# A minibinder against cytochrome c, substitution by substitution

The binder covered a surface of cytochrome c, an electron carrier from Pseudomonadota, built from both loops and helices. The loops presented tryptophan, phenylalanine, histidine, methionine and proline side chains, and the helices added glutamine, cysteine, leucine and isoleucine. The 89-residue minibinder met this surface mainly with its third and fourth helices.

Target sequence: MTIRFRLNTISTLVCLLSVSLWAQASPGDIAKQGLGDDVAPCSSCHGAHGQGNKAAGFPRLAGLGAPYLEAQLNDFASGARENAVMKPIANALSADQRRAMARYYSQLRSEPSQASTGQSENPPETGARLAEHGRWADDIPACVQCHGPAGVGVGEHFPALAGQPAAYLEGQLRAWRNGKRPGGPMGLMASIAAKLDESDIKPVAQYFAAQSPTSAKGGGS

Starting binder: MSKKEKFKKLAKELFKKLLLEEYGVDADEIPDEEFEKLMSNDYFKKLLDFLYNIFKDSDEKKEKERKEILNELVGGNSKRMYELIKKEL

Co-folded model of the target and the binder:
């Protein structure tokens, strides 16, 4: 009684299982569904299209530069950028997954938040003046000098500010002032934040929150 | 030439390059005296002083990052600087 094991059936099953075991969750699947119990869906906070949430203060990720986004995820994971929500999320992603998520969101189209059109206030004149002209008496250049016209972003180092939630922008300026965020390229944002008065923060944040983001890369000058 | 003067010279040369590449304005066709008057714009002088003060103490290992950032700053402001130059001409 010779038991013939079909070697081809076992080898085919092992190959199929091996291919399935090498499949990695795509960046899109991580964004929509999360990753295990440790990574909540990115879209639950940042929106289905990475557009952010103005009312909740969750920033837009769509269309931001991939090197900028990757650096932020790395800084969250290390704790160099302090945030109780993003730190465990960034930590649960591998370095390669942080890079892949950064590329994924950088390729999404920037879209205006719907909340910005129906309830927008005129931005404070003091915020607009600071954003467009700076205050050289305090060694503060115009914000748009680095971040581009209307704060649409420039290159890899100067992210878009246009249409970001005002509360998010305020929180970042205070985070730099308090040493809770790395100072940006060459320490520029730490230097700027240290020179701002507390009374500057809300008006300038409201100015950029009222600006419309572009659908494309910065440099439409 | 001082370190500050070398920095300001580099920034001016980057601006000339970006005017040509972005706007088709050949800054070399502007007389040197008129170009220096335009580059003496009070805002641009203060900007260069500000950037020099940030960059002067940076680590030499960051030379590539400094050049990239300076290029972005000049490029991001190229429309503003072009409009200033157009008004002066």
């Amino acid at each position: 009684m010779t038991i013939r094991f079909r070697l081809n059936t076992i080898s085919t099953l092992v190959c199929l299982l091996s291919v399935s075991l090498w499949a990695q969750a795509s960046p899109g699947d991580i964004a929509k569904q999360g990753l295990g119990d440790d990574v909540a869906p990115c879209s639950s906070c940042h929106g289905a299209h990475g557009q952010g949430n103005k009312a909740a203060g969750f920033p837009r990720l769509a269309g931001l530069g991939a090197p900028y986004l990757e650096a932020q995820l790395n800084d969250f994971a290390s704790g160099a950028r302090e945030n109780a929500v993003m730190k465990p999320i960034a930590n649960a992603l591998s370095a390669d997954q942080r890079r892949a998520m950064a590329r994924y969101y950088s390729q999404l189209r920037s879209e205006p938040s719907q909340a910005s059109t129906g309830q927008s206030e005129n931005p404070p004149e003091t915020g607009a003046r600071l954003a467009e002209h700076g205050r050289w008496a305090d060694d503060i250049p115009a914000c748009v000098q680095c971040h581009g016209p209307a704060g649409v972003g420039v290159g890899e180092h100067f992210p878009a500010l246009a249409g970001q939630p005002a509360a998010y922008l305020e929180g970042q300026l205070r985070a730099w002032r308090n040493g809770k965020r790395p100072g940006g390229p060459m320490g520029l944002m730490a230097s700027i934040a240290a020179k701002l008065d507390e009374s500057d923060i809300k008006p300038v944040a409201q100015y950029f929150a009222a600006q419309s983001p572009t659908s494309a890369k910065g440099g439409g000058s | 030439m001082s370190k500050k003067e070398k920095f300001k010279k580099l920034a001016k040369e980057l601006f000339k390059k970006l005017l040509l590449e972005e706007y088709g304005v050949d800054a070399d066709e502007i007389p040197d005296e008129e170009f220096e008057k335009l580059m003496s714009n009070d805002y641009f002088k203060k900007l260069l002083d500000f950037l020099y003060n940030i960059f002067k103490d940076s680590d030499e290992k960051k030379e590539k990052e400094r050049k990239e950032i300076l290029n972005e700053l000049v490029g991001g402001n190229s429309k503003r600087m072009y409009e200033l130059i157009k008004k002066e001409l």

All structures and effects were computed rather than measured, with each effect resting on a score for the predicted interface. Each step modified the parent, meaning the best design up to that point. Residues cited with numbers up to 89 belong to the binder, and those with higher numbers to the target.

## 1. Positions 43 and 72

The first step combined Y to E at position 43 with E to K at position 72. Y43 had touched W136 and hydrogen-bonded to the A142 backbone. E72 had lain against G155, H157 and F158, hydrogen-bonding to the H157 side chain and the backbone of E156 and H157.

Predicted binding was reduced, and the binder could not be placed reliably. Lysine cannot accept hydrogen bonds as glutamate does, although losing the tyrosine ring may also have mattered.

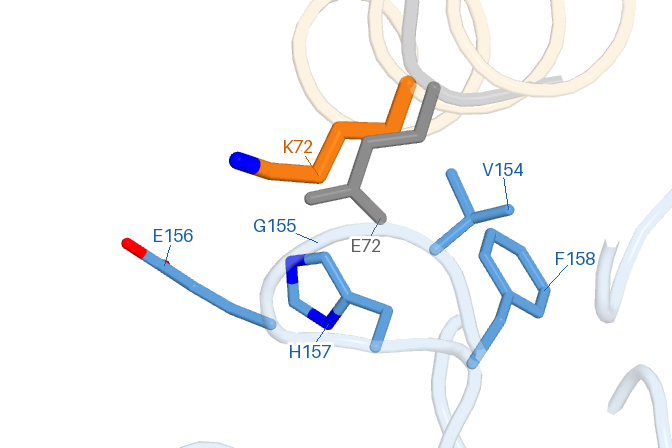
E to K at position 72 near target G155, E156, H157 and F158, with the old side chain gray, the new one orange and target residues blue. Only one of the repeated predictions is pictured each time, with dashes for its possible hydrogen bonds; a bond that most other predictions lack is treated as absent in the text.

## 2. Positions 50 and 80

F to K at position 50 came with R to Y at position 80. F50 had nestled among W136, P141, L188 and I192, while R80 had hydrogen-bonded to the E132 backbone.

The variant was far inferior by the score and had no dependable pose. A charge in that hydrophobic patch was a likely cause, though the two substitutions were not separated.

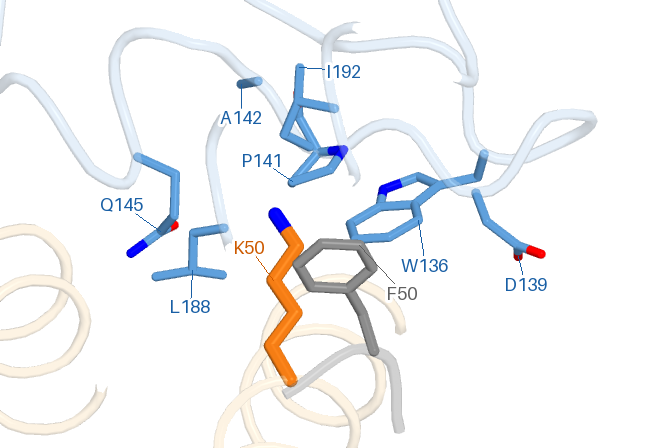
F to K at position 50, overlaid on the parent's pose, with target W136, P141, L188 and I192.

## 3. Position 73

The substitution was L to N at position 73, in helix 4. The leucine had rested on C146 and F158, and its backbone had hydrogen-bonded to Q145.

Predicted binding was sharply reduced, leaving the new contacts uncertain. The short, polar asparagine probably could not replace the packing against F158.

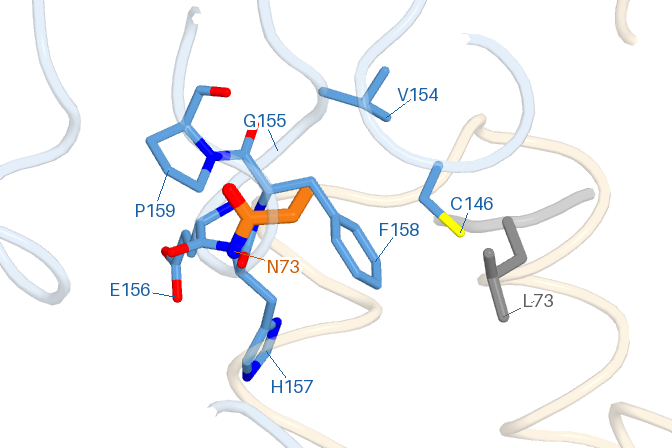
L to N at position 73, overlaid on the parent's pose, with target C146 and F158.

## 4. Position 72

E to H at position 72 replaced the glutamate that had hydrogen-bonded to the target loop at E156 and H157.

This was predicted to destabilize the complex greatly, and no clear binding mode emerged. A histidine ring presumably lacked the reach and paired acceptor oxygens that suited this loop.

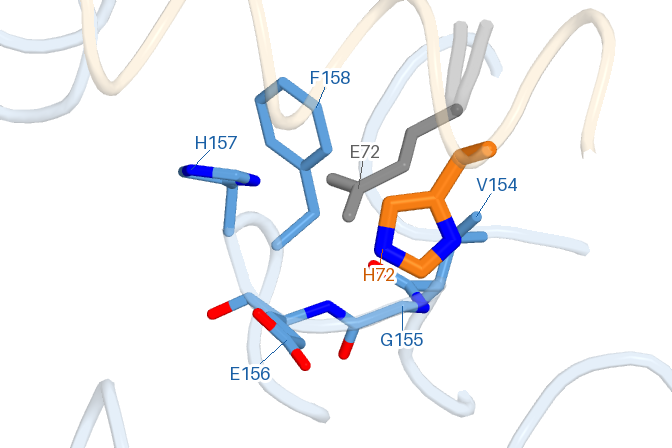
E to H at position 72, overlaid on the parent's pose, with target E156, H157 and F158.

## 5. Positions 50 and 54

F to K at position 50 was paired with I to V at position 54. F50 had occupied the patch between W136 and I192, and I54, one turn along helix 3, had touched M186 and L188.

By the score, the pair was far inferior, and its placement was unreliable. Both substitutions likely removed nonpolar packing around L188, in unknown proportions.

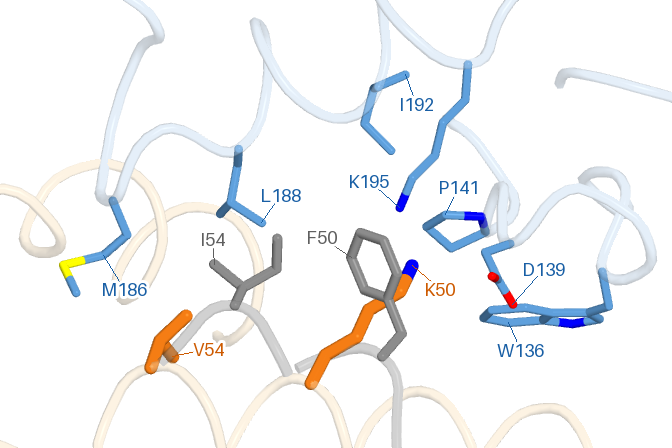
F to K at position 50 and I to V at position 54, overlaid on the parent's pose, with target W136, M186 and L188.

## 6. Positions 65 and 69

This step made E to L at position 65 and I to K at position 69. Both old residues had touched M186, and I69 had also reached H157, F158 and P185.

A large reduction in predicted binding followed, without a trustworthy pose. Lysine amid mostly nonpolar neighbors was the more obvious suspect, but the leucine could not be cleared.

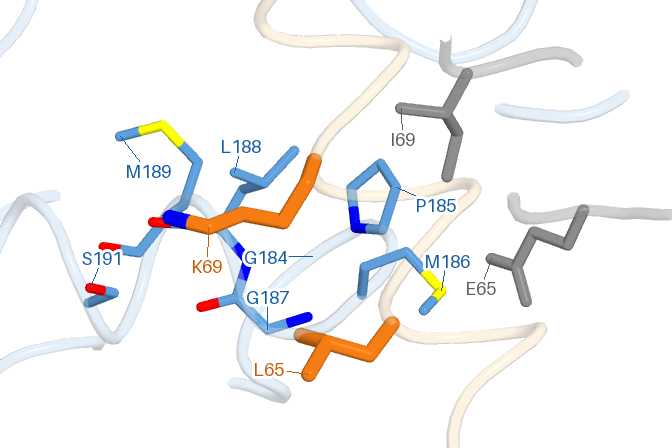
I to K at position 69 and E to L at position 65, overlaid on the parent's pose, with target P185 and M186.

## 7. Positions 66 and 73

R to L at position 66 accompanied L to E at position 73. R66 had leaned on M186, and L73 on C146 and F158.

Predicted binding was essentially unchanged, and the parent was kept. L66 only grazed M186, while E73 still met C146 and F158. Y43 and L47 lost contact with W136, and Y43 exchanged its hydrogen bond to A142 for a backbone bond to Q145. Glutamate's two methylenes may have preserved enough packing, or L66 may have offset a cost.

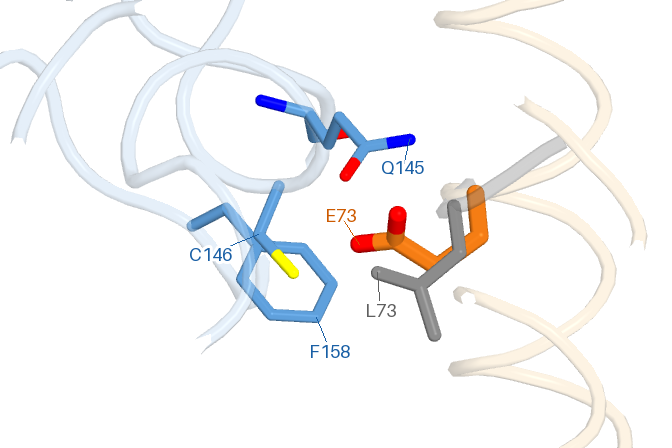
L to E at position 73, with target Q145, C146 and F158.

## 8. Position 73

L to K at position 73 again replaced the leucine lying against C146 and F158.

The complex was predicted to be strongly destabilized, and its geometry was uncertain. Since glutamate had been tolerated alongside L66, lysine's length or positive charge seemed a likelier cause than polarity alone.

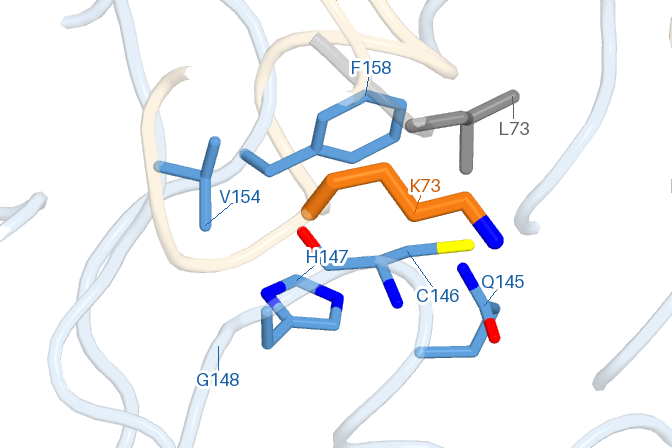
L to K at position 73, overlaid on the parent's pose, with target Q145, C146 and F158.

## 9. Position 78

S to P at position 78 altered a helix 4 residue that had made no consistent contact with the target.

The variant was about level by the score and was not carried forward. Proline made no lasting contact either. It often disturbs helices, but any distortion here apparently spared the interface.

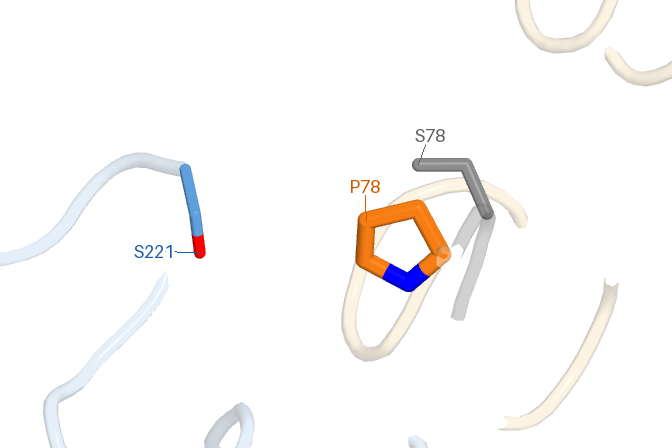
S to P at position 78, with target S221.

## 10. Position 65

E to N at position 65 shortened and neutralized a side chain that had rested on M186.

Predicted binding was reduced, and the pose became doubtful. With one methylene fewer, asparagine may have offered the methionine too little nonpolar surface.

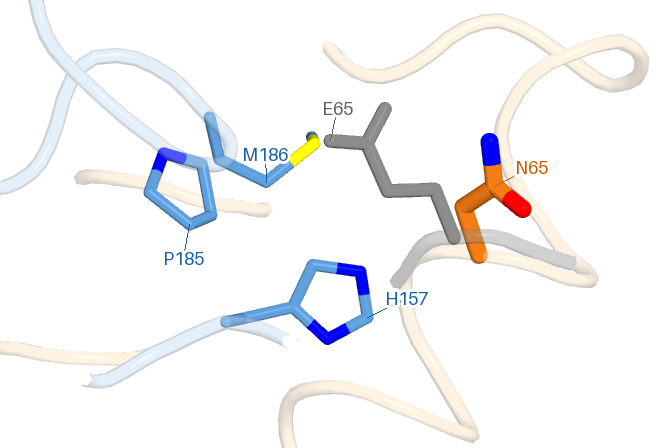
E to N at position 65, with target H157, P185 and M186.

## 11. Position 73

L to I at position 73 exchanged the leucine on C146 and F158 for its β-branched isomer.

Predicted binding improved, and this variant became the parent. I73 kept both contacts and the backbone hydrogen bond to Q145. Elsewhere, Y43 hydrogen-bonded to Q145 instead of A142, and M186 gained contact with S58 while losing it with E65. The unchanged partners of position 73 did not explain the gain, though its new shape may have subtly reseated the binder.

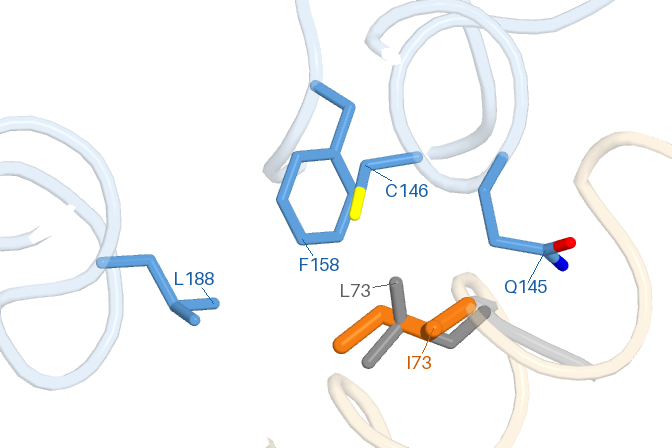
L to I at position 73, with target Q145, C146, F158 and L188.

## 12. Positions 54 and 65

I to L at position 54 was combined with E to M at position 65. In the new parent, I54 had touched L188, and E65 had only brushed H157.

The pair was predicted to stabilize the complex, and both substitutions were carried forward with I73. L54 reached M186 as well as L188, and M65 lay against P185 and M186. K62 replaced S58 on M186, N77 hydrogen-bonded to the Q145 backbone, and L47 left W136. Fuller hydrophobic enclosure of M186 was a plausible reason, although neither substitution could be credited alone.

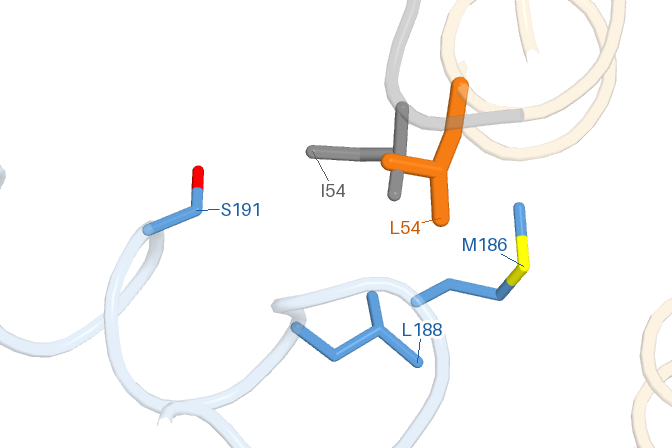
I to L at position 54, with target M186, L188 and S191.

## 13. Positions 68 and 69

E to H at position 68 came with I to Y at position 69. E68 had touched H157, and I69 had sat among F158, P185 and M186.

The result was far inferior by the score. H68 hydrogen-bonded to H157, and Y69 added H157 to the isoleucine's partners. However, L54 lost M186, M65 lost P185, and E72 came near the similarly charged E156. The bulky tyrosine may have wedged its neighbors out of place, though H68 could have contributed.

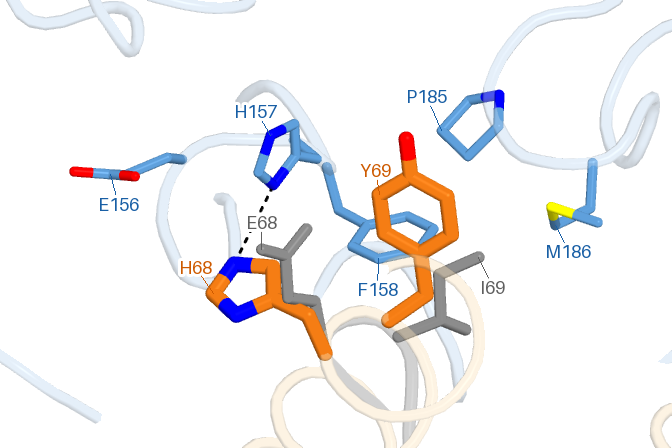
I to Y at position 69 and E to H at position 68, with target E156, H157, F158, P185 and M186.

## 14. Position 76

G to V at position 76 added a side chain where glycine had made only glancing contact with P149 and V154.

Predicted binding stayed about the same, so the parent was retained. V76 met Q145 and V154, but L54 slipped off M186 and E68 approached the negative E156. The gains and losses may have cancelled.

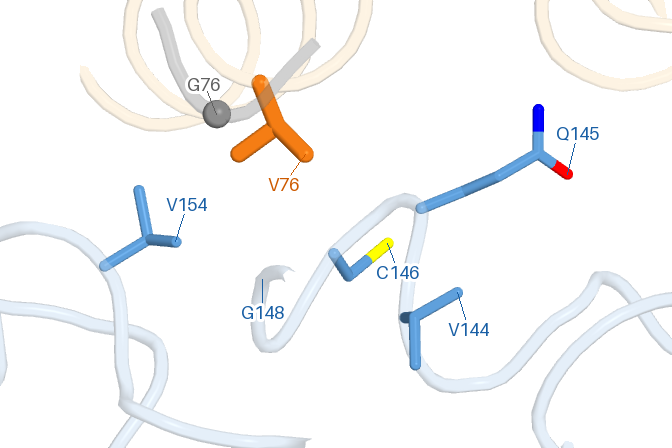
G to V at position 76, with target Q145 and V154.

## 15. Positions 65 and 69

M to E at position 65 restored the starting residue, alongside I to V at position 69. Both old side chains had covered P185 and M186, with I69 also touching F158.

Predicted binding was greatly reduced, and no reliable pose remained. Either substitution could have thinned the nonpolar cover over this target loop.

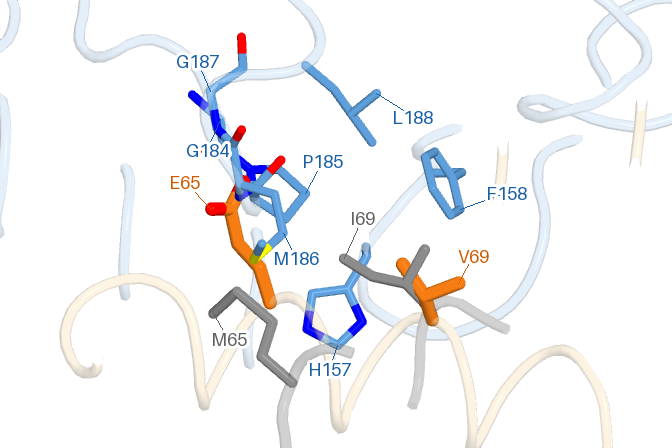
I to V at position 69 and M to E at position 65, overlaid on the parent's pose, with target F158, P185 and M186.

## 16. Positions 50 and 73

F to K at position 50 was joined by I to L at position 73. F50 had contacted W136, P141, L188 and I192, and I73 had contacted C146 and F158.

Severe destabilization was predicted, with the binder's position unresolved. Restoring leucine undid an earlier gain, but leucine had supported a defined pose in the starting design, so suspicion fell mainly on K50.

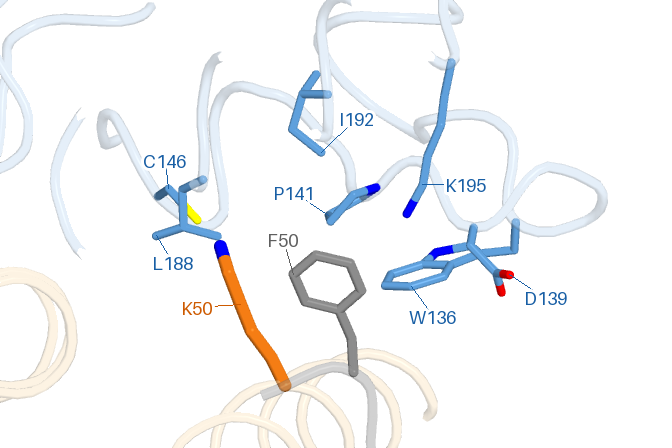
F to K at position 50, overlaid on the parent's pose, with target W136, P141, L188 and I192.

## 17. Position 69

I to V at position 69, on its own, removed one carbon from the side chain bridging F158, P185 and M186.

The variant was far inferior by the score and could not be positioned with confidence. Valine was probably too short to span the two target loops, which could also account for step 15.

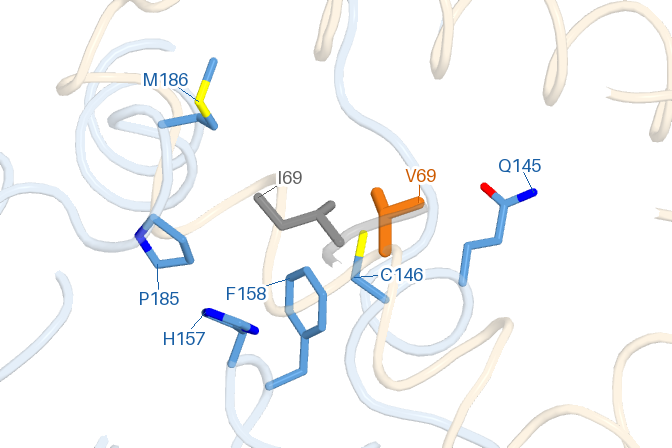
I to V at position 69, overlaid on the parent's pose, with target F158, P185 and M186.

## The final design and what the target wants

The best design came from step 12 and carried L to I at position 73, I to L at position 54 and E to M at position 65. It was far superior to the start by the score, with a confidently predicted interface.

Final binder: MSKKEKFKKLAKELFKKLLLEEYGVDADEIPDEEFEKLMSNDYFKKLLDFLYNLFKDSDEKKEKMRKEILNEIVGGNSKRMYELIKKEL

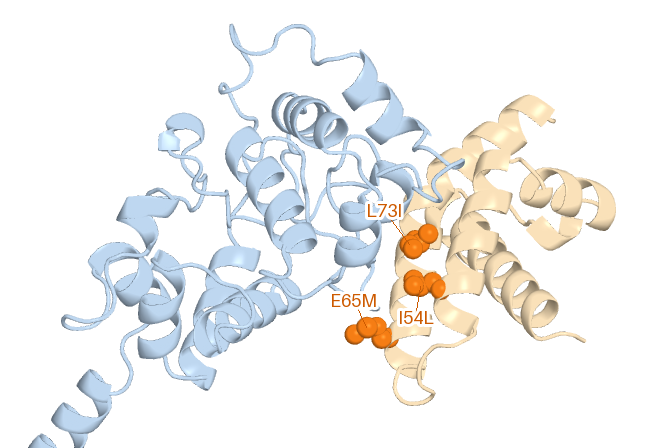
The final complex, with the target pale blue, the binder pale orange and side chains that differ from the start as orange spheres.

The predictions favored a closely fitted hydrophobic face: phenylalanine at position 50 between W136 and I192, isoleucine at 69 spanning F158 and M186, and isoleucine at 73 against C146 and F158. Leucine at 54 and methionine at 65 were favored as a pair around M186. Among the polar contacts, glutamate at 72 suited the loop at E156 and H157, while Y43 and N77 made hydrogen bonds with Q145.

Single substitutions argued against valine at 69, histidine at 72, asparagine at 65, and asparagine or lysine at 73. Lysine at 50, 69 or 72 and tyrosine at 69 also looked unfavorable, though they were tested only in pairs. Positions 76 and 78 each tolerated a substitution without predicted benefit.